# Side-chain changes in a minibinder against a Flavobacteriales TonB C-terminal domain-containing protein

Target sequence: MKALTLTLSLFIAQFAFGQQIYTGDQVDQHAIYPKNCEKEKSVKDCFSKSISVDLGDLMGDVAEQFKEKSYVTRVNFVINEDGSISDIRSSTNDEFGQKTAKVLEMVFAKNELSDKKIQPAVLNGKNVKMSYSLPVRLQNM

Starting binder: NKKKYYYIFIFPENGEDDEAMEQFFEDLPEEVKRLEEEGADLSQDDVQKVMEEMYAEFLKKRAQ

A model of the two together, with the target as the first chain:
């Protein structure tokens, strides 16, 4: 019984010490994308537009690999309290989703090399983790 | 055969891929074809701009 009790405690402790992750609608201040979005009336809309431009700029090689009529995925990620990005994953378990998530990793790596940092979300005067979901569609004509 | 184009469309977070959006994506190729039949010589960048203009108009109509 002692070994089973110890194993259960470790398992529970991992879940019990997880940080709360908020959506953009649950925070007092949305995370700020590093493309002059802090000056905009809607930081949230500027975030969406700016990350979309950066992702689209790097999607050309992926677009050329996928020839069906259309492909749809979501890329989910977490903006941490320090502005770092974690948990980048596609919602679809397919090659388009996986490659789109890789391109988003490249967007964040490029921003970091350019000294452009996401400002974290704020709730009750404190930096918090914020999730984001980015729907992506490739349409071939 | 005719030129083939693609576009990458990235939605706002709030799940904008519904049936009205599907109709928008079905209409886009027809607009590009109409422009080419009128004599336009469209690059891939031109097609992306056409998509962005049509999307802005689509959102304007949904808001009103």
């Amino acid at each position: 019984m002692k070994a089973l009790t110890l194993t259960l405690s470790l398992f529970i402790a991992q879940f019990a010490f997880g940080q709360q992750i908020y959506t953009g609608d649950q925070v007092d201040q949305h995370a700020i994308y590093p493309k002059n979005c802090e000056k905009e009336k809607s930081v949230k809309d500027c975030f969406s537009k700016s990350i979309s431009v950066d992702l689209g700029d790097l999607m050309g090689d992926v677009a050329e690999q996928f020839k069906e009529k259309s492909y749809v995925t979501r890329v989910n990620f977490v903006i941490n309290e320090d502005g770092s990005i974690s948990d980048i994953r596609s919602s679809t378990n397919d090659e388009f989703g996986q490659k789109t998530a890789k391109v988003l990793e490249m967007v964040f790596a490029k921003n970091e090399l350019s000294d452009k940092k996401i400002q974290p979300a704020v709730l009750n005067g404190k930096n918090v983790k914020m999730s984001y979901s980015l729907p992506v569609r490739l349409q071939n004509m | 055969n005719k030129k083939k184009y693609y576009y990458i469309f990235i939605f706002p977070e709030n799940g904008e891929d519904d049936e009205a959006m599907e109709q928008f994506f079905e209409d886009l190729p027809e607009e590009v074809k109409r422009l080419e039949e009128e004599g336009a010589d469209l690059s891939q960048d031109d097609v992306q701009k056409v998509m962005e203009e049509m999307y802005a108009e689509f959102l304007k109509k949904r808001a009103q």

All structures and outcomes described here were computed, and none was measured in the laboratory.

## F9W and N14L

With F9W and N14L, the candidate was predicted to rank below its parent, the starting binder. F9, in the binder's first strand, had formed a backbone hydrogen bond with target R137, while loop residue N14 had grazed target K44 and R74. No reliable pose emerged, leaving the loss unexplained.

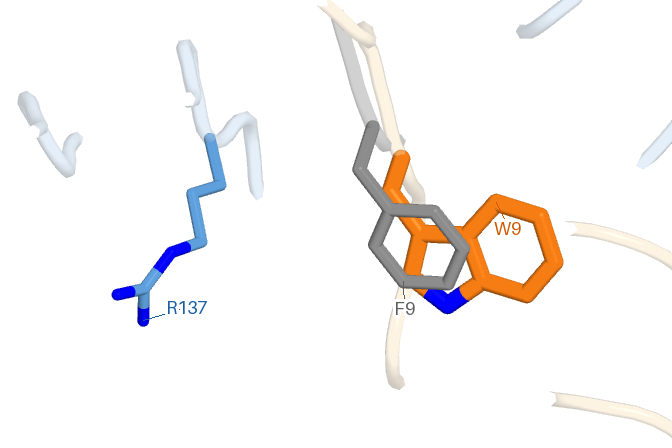
F9W is shown beside target R137, with the old side chain gray, the new one orange and target residues blue. The close-ups each come from a single predicted structure, whose polar contacts are dashed; a bond that most other predictions lack is treated as absent in the text.

## P12K and E26Q

P12K and E26Q were predicted to hurt binding. Loop residue P12 had lightly touched target S48 and P135, and E26, in the first helix, had formed a salt bridge with target K69. Losing proline's rigidity or glutamate's charge may have mattered, but the candidate could not be placed with confidence.

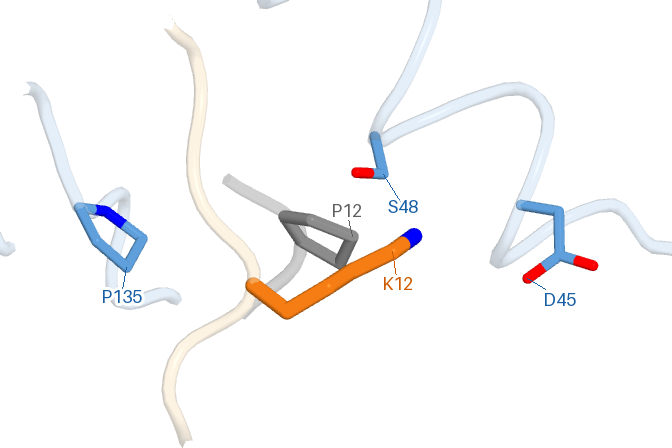
P12K is laid onto the parent's pose near target D45, S48 and P135.

## Y7E and L28D

Judged against the parent, Y7E and L28D diminished predicted binding. Strand residue Y7 had lain against target Q139 and M141, and helix residue L28 had brushed that methionine. Carboxylates plausibly suited this nonpolar side chain poorly, although no dependable pose was obtained.

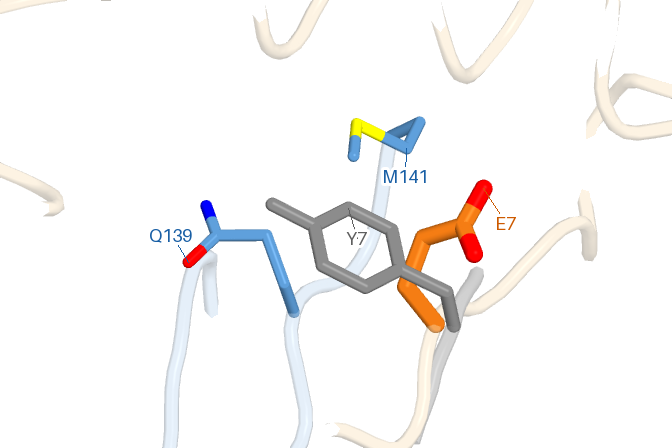
Y7E is shown with target Q139 and M141.

## Y5K and E13M

The binder bearing Y5K and E13M performed like the parent in prediction and was not retained. K5 preserved the strand's backbone bond and packing with target M141. In the loop, E13 had hydrogen-bonded to target R74 and S133 and rested against Y132 and S133, whereas M13 leaned on target P135. This nonpolar contact may have offset the lost bonds.

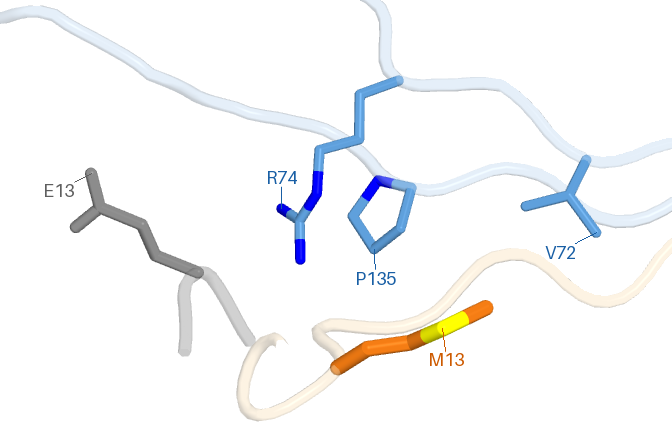
E13M is shown near target V72, R74 and P135, with the old binder laid onto the new pose.

## Y7F and E26D

With Y7F and E26D, the candidate's predicted rank was level with the parent, which was kept. F7 maintained the contacts with target Q139 and M141, and D26 still paired with target K69. Tyrosine's hydroxyl and glutamate's extra length appeared dispensable.

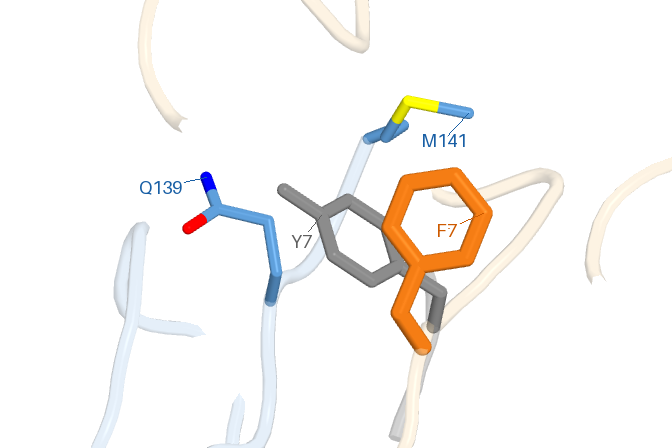
Y7F is shown with target Q139 and M141.

## K4R and F11A

K4R and F11A were predicted to help binding, and both were carried forward. K4, just before the strand, had skimmed target M141; R4 lay against target K67 despite their like charges. A11 kept phenylalanine's backbone bond and packing with target P135, so a ring seemed unnecessary there. The contacts did not explain the gain.

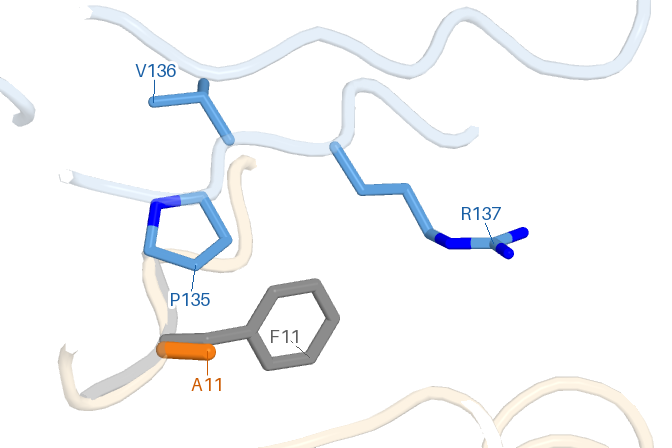
F11A is shown with target P135, V136 and R137.

## I8S and V47M

Relative to the new parent, I8S and V47M weakened predicted binding. Strand residue I8 had nestled against target M59 and L138. The pose shifted, with S8 meeting target S52 and P135 and binder Y5 losing its backbone bond to target M141. In the second helix, M47 lost valine's faint contact with that methionine. Removing a hydrophobic anchor may have let the strand slip.

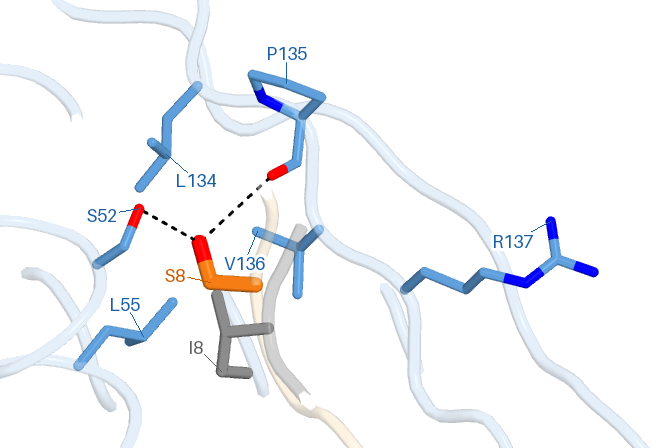
I8S is shown near target S52, L55 and L134 to R137, with the old binder laid onto the new pose.

## A11G and F25S

The binder bearing A11G and F25S matched the parent in prediction and was set aside. G11 held the backbone bond to target P135 but no longer packed against it. In the first helix, F25 had rested on target R137, whereas S25 met Q139. Neither original side chain appeared essential in this parent.

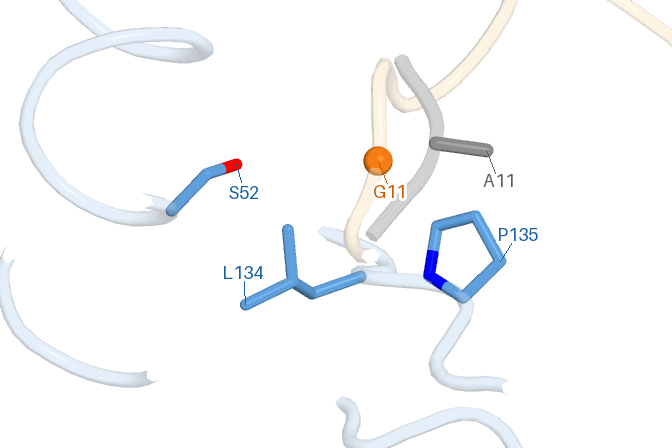
A11G is shown with target S52, L134 and P135.

## F9L and G15E

With F9L and G15E, the candidate was predicted to rank far above the parent and replaced it. L9 kept the backbone bond to target R137. Loop residue G15 had scarcely reached target R74, whereas E15 hydrogen-bonded to it through its backbone, and binder D17 regained an earlier salt bridge with target R137. A better-seated loop may have contributed, but neither change was isolated.

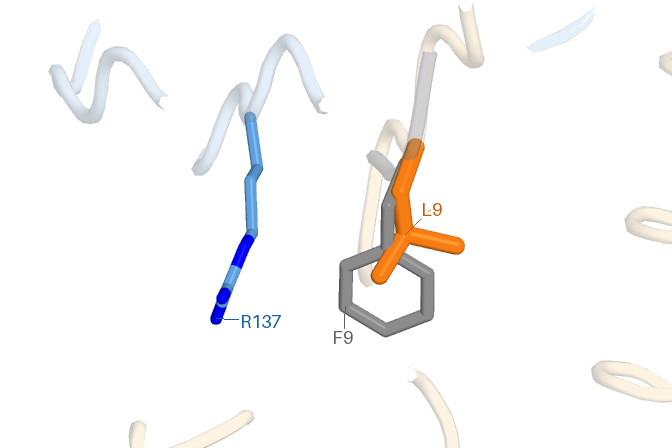
F9L is shown with target R137.

## D17F and P29D

D17F and P29D improved predicted binding and were both adopted. Loop residue 17 exchanged its salt bridge with target R137 for broad packing against target V72, P135, V136 and R137. Helix residue D29 touched target M141 as proline had. Covering a largely nonpolar patch with a ring was the likelier source of the gain.

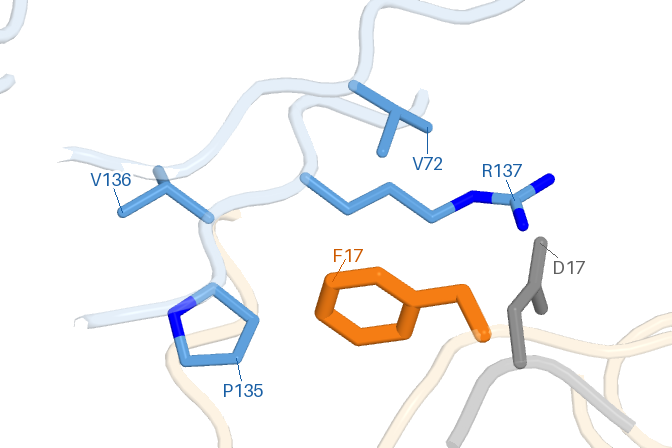
D17F is shown with target V72, P135, V136 and R137.

## L9F and N14H

Compared with this parent, L9F and N14H sharply reduced predicted binding. F9 retained the backbone bond to target R137, while H14 lost asparagine's marginal contacts with target D25 and K44. Binder I8 left target A63, and binder F25 left target Q139 and M141, suggesting that the bulkier ring disturbed neighbouring packing.

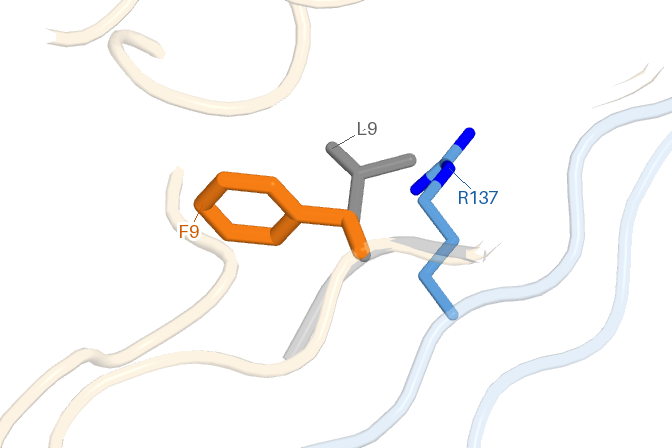
L9F is shown with target R137.

## I8E and E13Q

The binder bearing I8E and E13Q fell far short of the parent in prediction and had no credible pose. I8 had sat among target M59, A63 and L138, where burying a charge would probably be costly. Q13 also removed the loop's charge near target R74, and the two effects could not be separated.

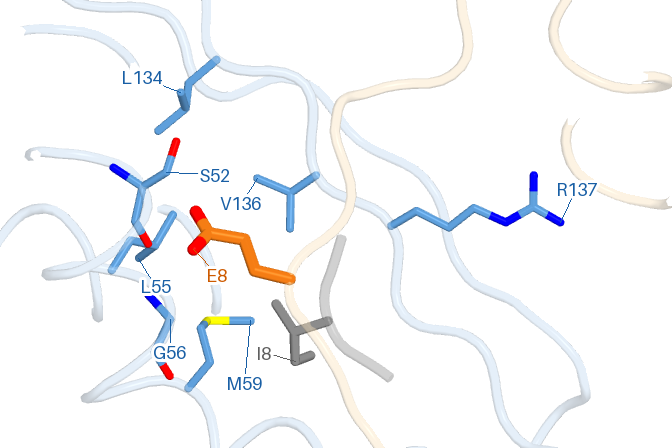
I8E is laid onto the parent's pose near target S52, L55, G56, M59, L134, V136 and R137.

## E13N and F25S

With E13N and F25S, the predicted rank dropped far below the parent, and the pose was unresolved. Asparagine may have been too short to reproduce glutamate's contacts with target Y132 and S133. F25S had been tolerated earlier, but F25 now spanned target R137, Q139 and M141, so either change could have been responsible.

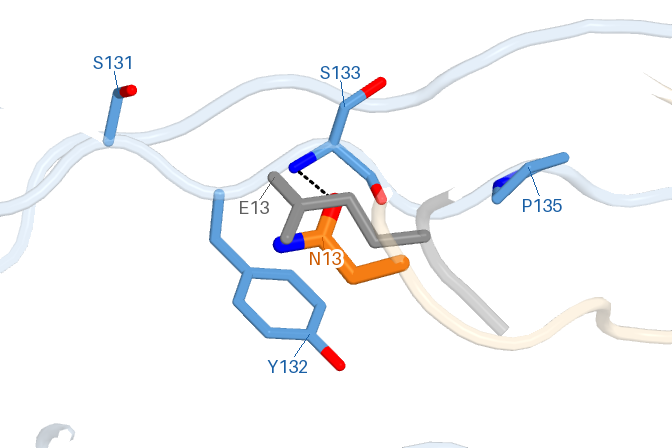
E13N is shown with target S131, Y132, S133 and P135.

## Y5H and L9F

Y5H and L9F were predicted to hurt binding severely. Both kept their backbone bonds, and H5 added packing against target M141, but binder I8 withdrew from target A63 and L138. This repeated loss with F9 implicated the ring, although its own contacts did not show why.

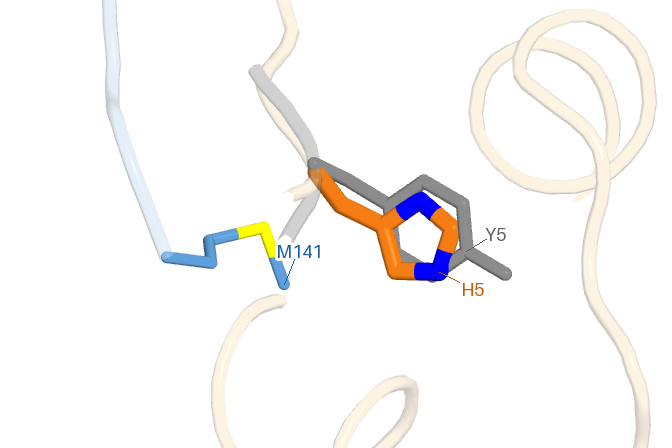
Y5H is shown with target M141.

## E13D and F17R

Against the parent, E13D and F17R greatly diminished predicted binding. Neither new loop residue held a lasting target contact, and binder E15 lost its bond to target R74. Aspartate preserved charge but perhaps lacked reach, while arginine may have been repelled by target R137.

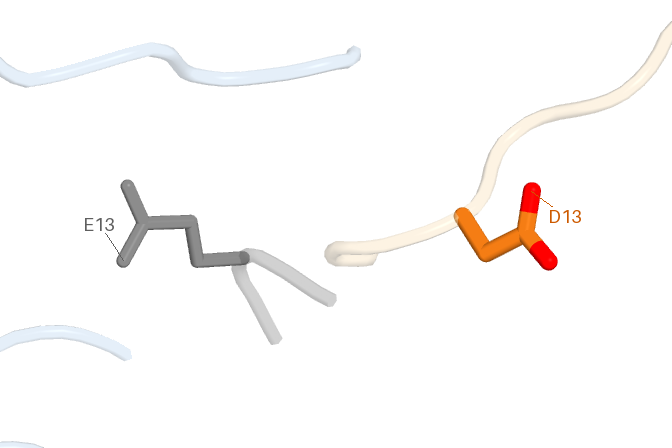
E13D is shown with the old binder laid onto the new pose and no target residue near enough to draw.

## E13P and F17E

The binder bearing E13P and F17E performed far worse than the parent in prediction. P13 kept the backbone bond to target R74 but lost target Y132 and S133. E17 made no stable contact, despite a charge complementary to target R137. Losing the ring's nonpolar surface probably contributed.

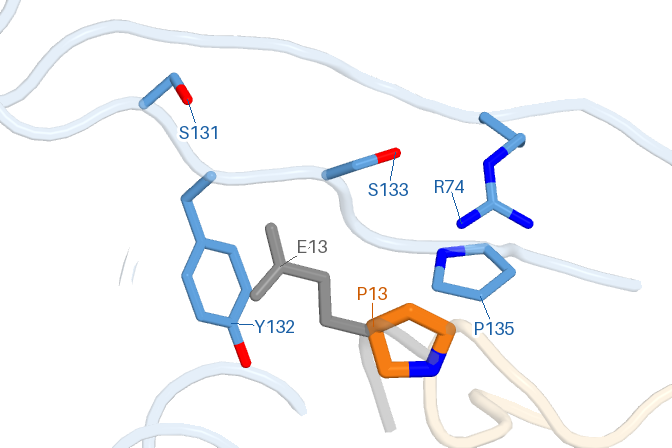
E13P is shown with target R74, S131, Y132, S133 and P135.

## Y6K and L9I

With Y6K and L9I, the candidate's predicted rank was close to the parent's, and neither change was kept. Strand residue Y6 had rested on target A63 and L138. K6 lay against target A63 and E64 and hydrogen-bonded to A63, F66 and N140, perhaps compensating for its proximity to the like-charged target K67. I9 kept the backbone bond to target R137 and added packing against it.

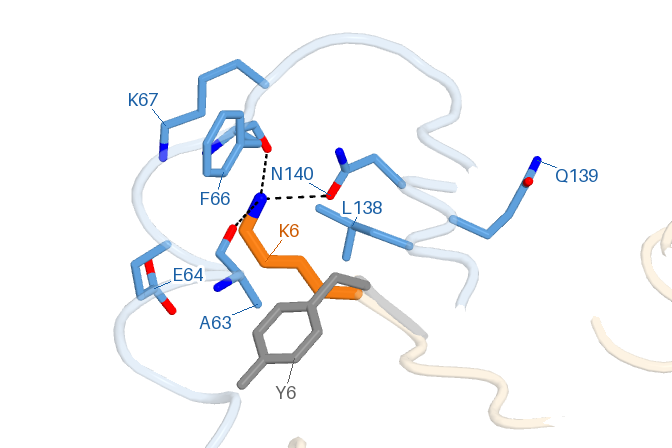
Y6K is shown with target A63, E64, F66, K67, L138, Q139 and N140.

## The resulting design

The best design carried K4R, F9L, F11A, G15E, D17F and P29D. It was predicted to bind far better than the starting binder, with a confidently modelled interface.

Final sequence: NKKRYYYILIAPENEEFDEAMEQFFEDLDEEVKRLEEEGADLSQDDVQKVMEEMYAEFLKKRAQ

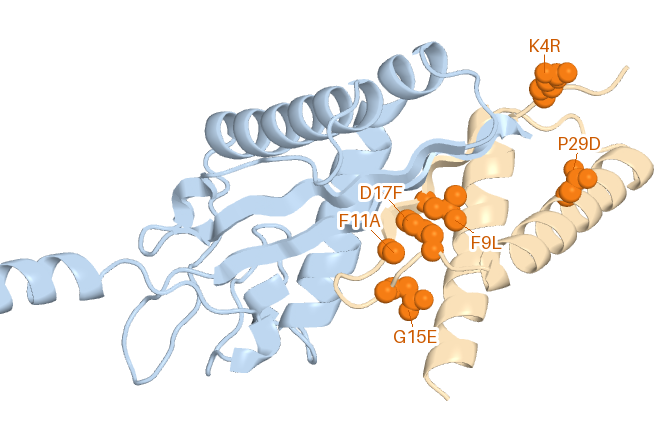
The final complex is shown with the target pale blue, the binder pale orange and the changed side chains as orange spheres.

## What the target wants from a binder

The predictions favored a binder strand pairing through backbone bonds from positions 5, 7, 9 and 11 to target M141, Q139, R137 and P135. Hydrophobic side chains anchored it: I8 against target M59, A63 and L138, and the unvaried I10 against target S52, L55, L134 and V136. Position 9 suited leucine or isoleucine, position 11 needed little bulk, position 7 accepted either tyrosine or phenylalanine, and positions 5 and 6 tolerated lysine.

In the binder's loop, the predictions favored a long side chain at 13, glutamate at 15 beside target R74, and phenylalanine at 17 over target V72 and P135 to R137. Binder F25 added helix packing along target R137, Q139 and M141.

They disfavored polar residues at 8, aromatics at 9, shorter side chains at 13, charge in place of F17, and acids at 7 and 28 together. Because every change was tested in a pair, these individual preferences remained inferences.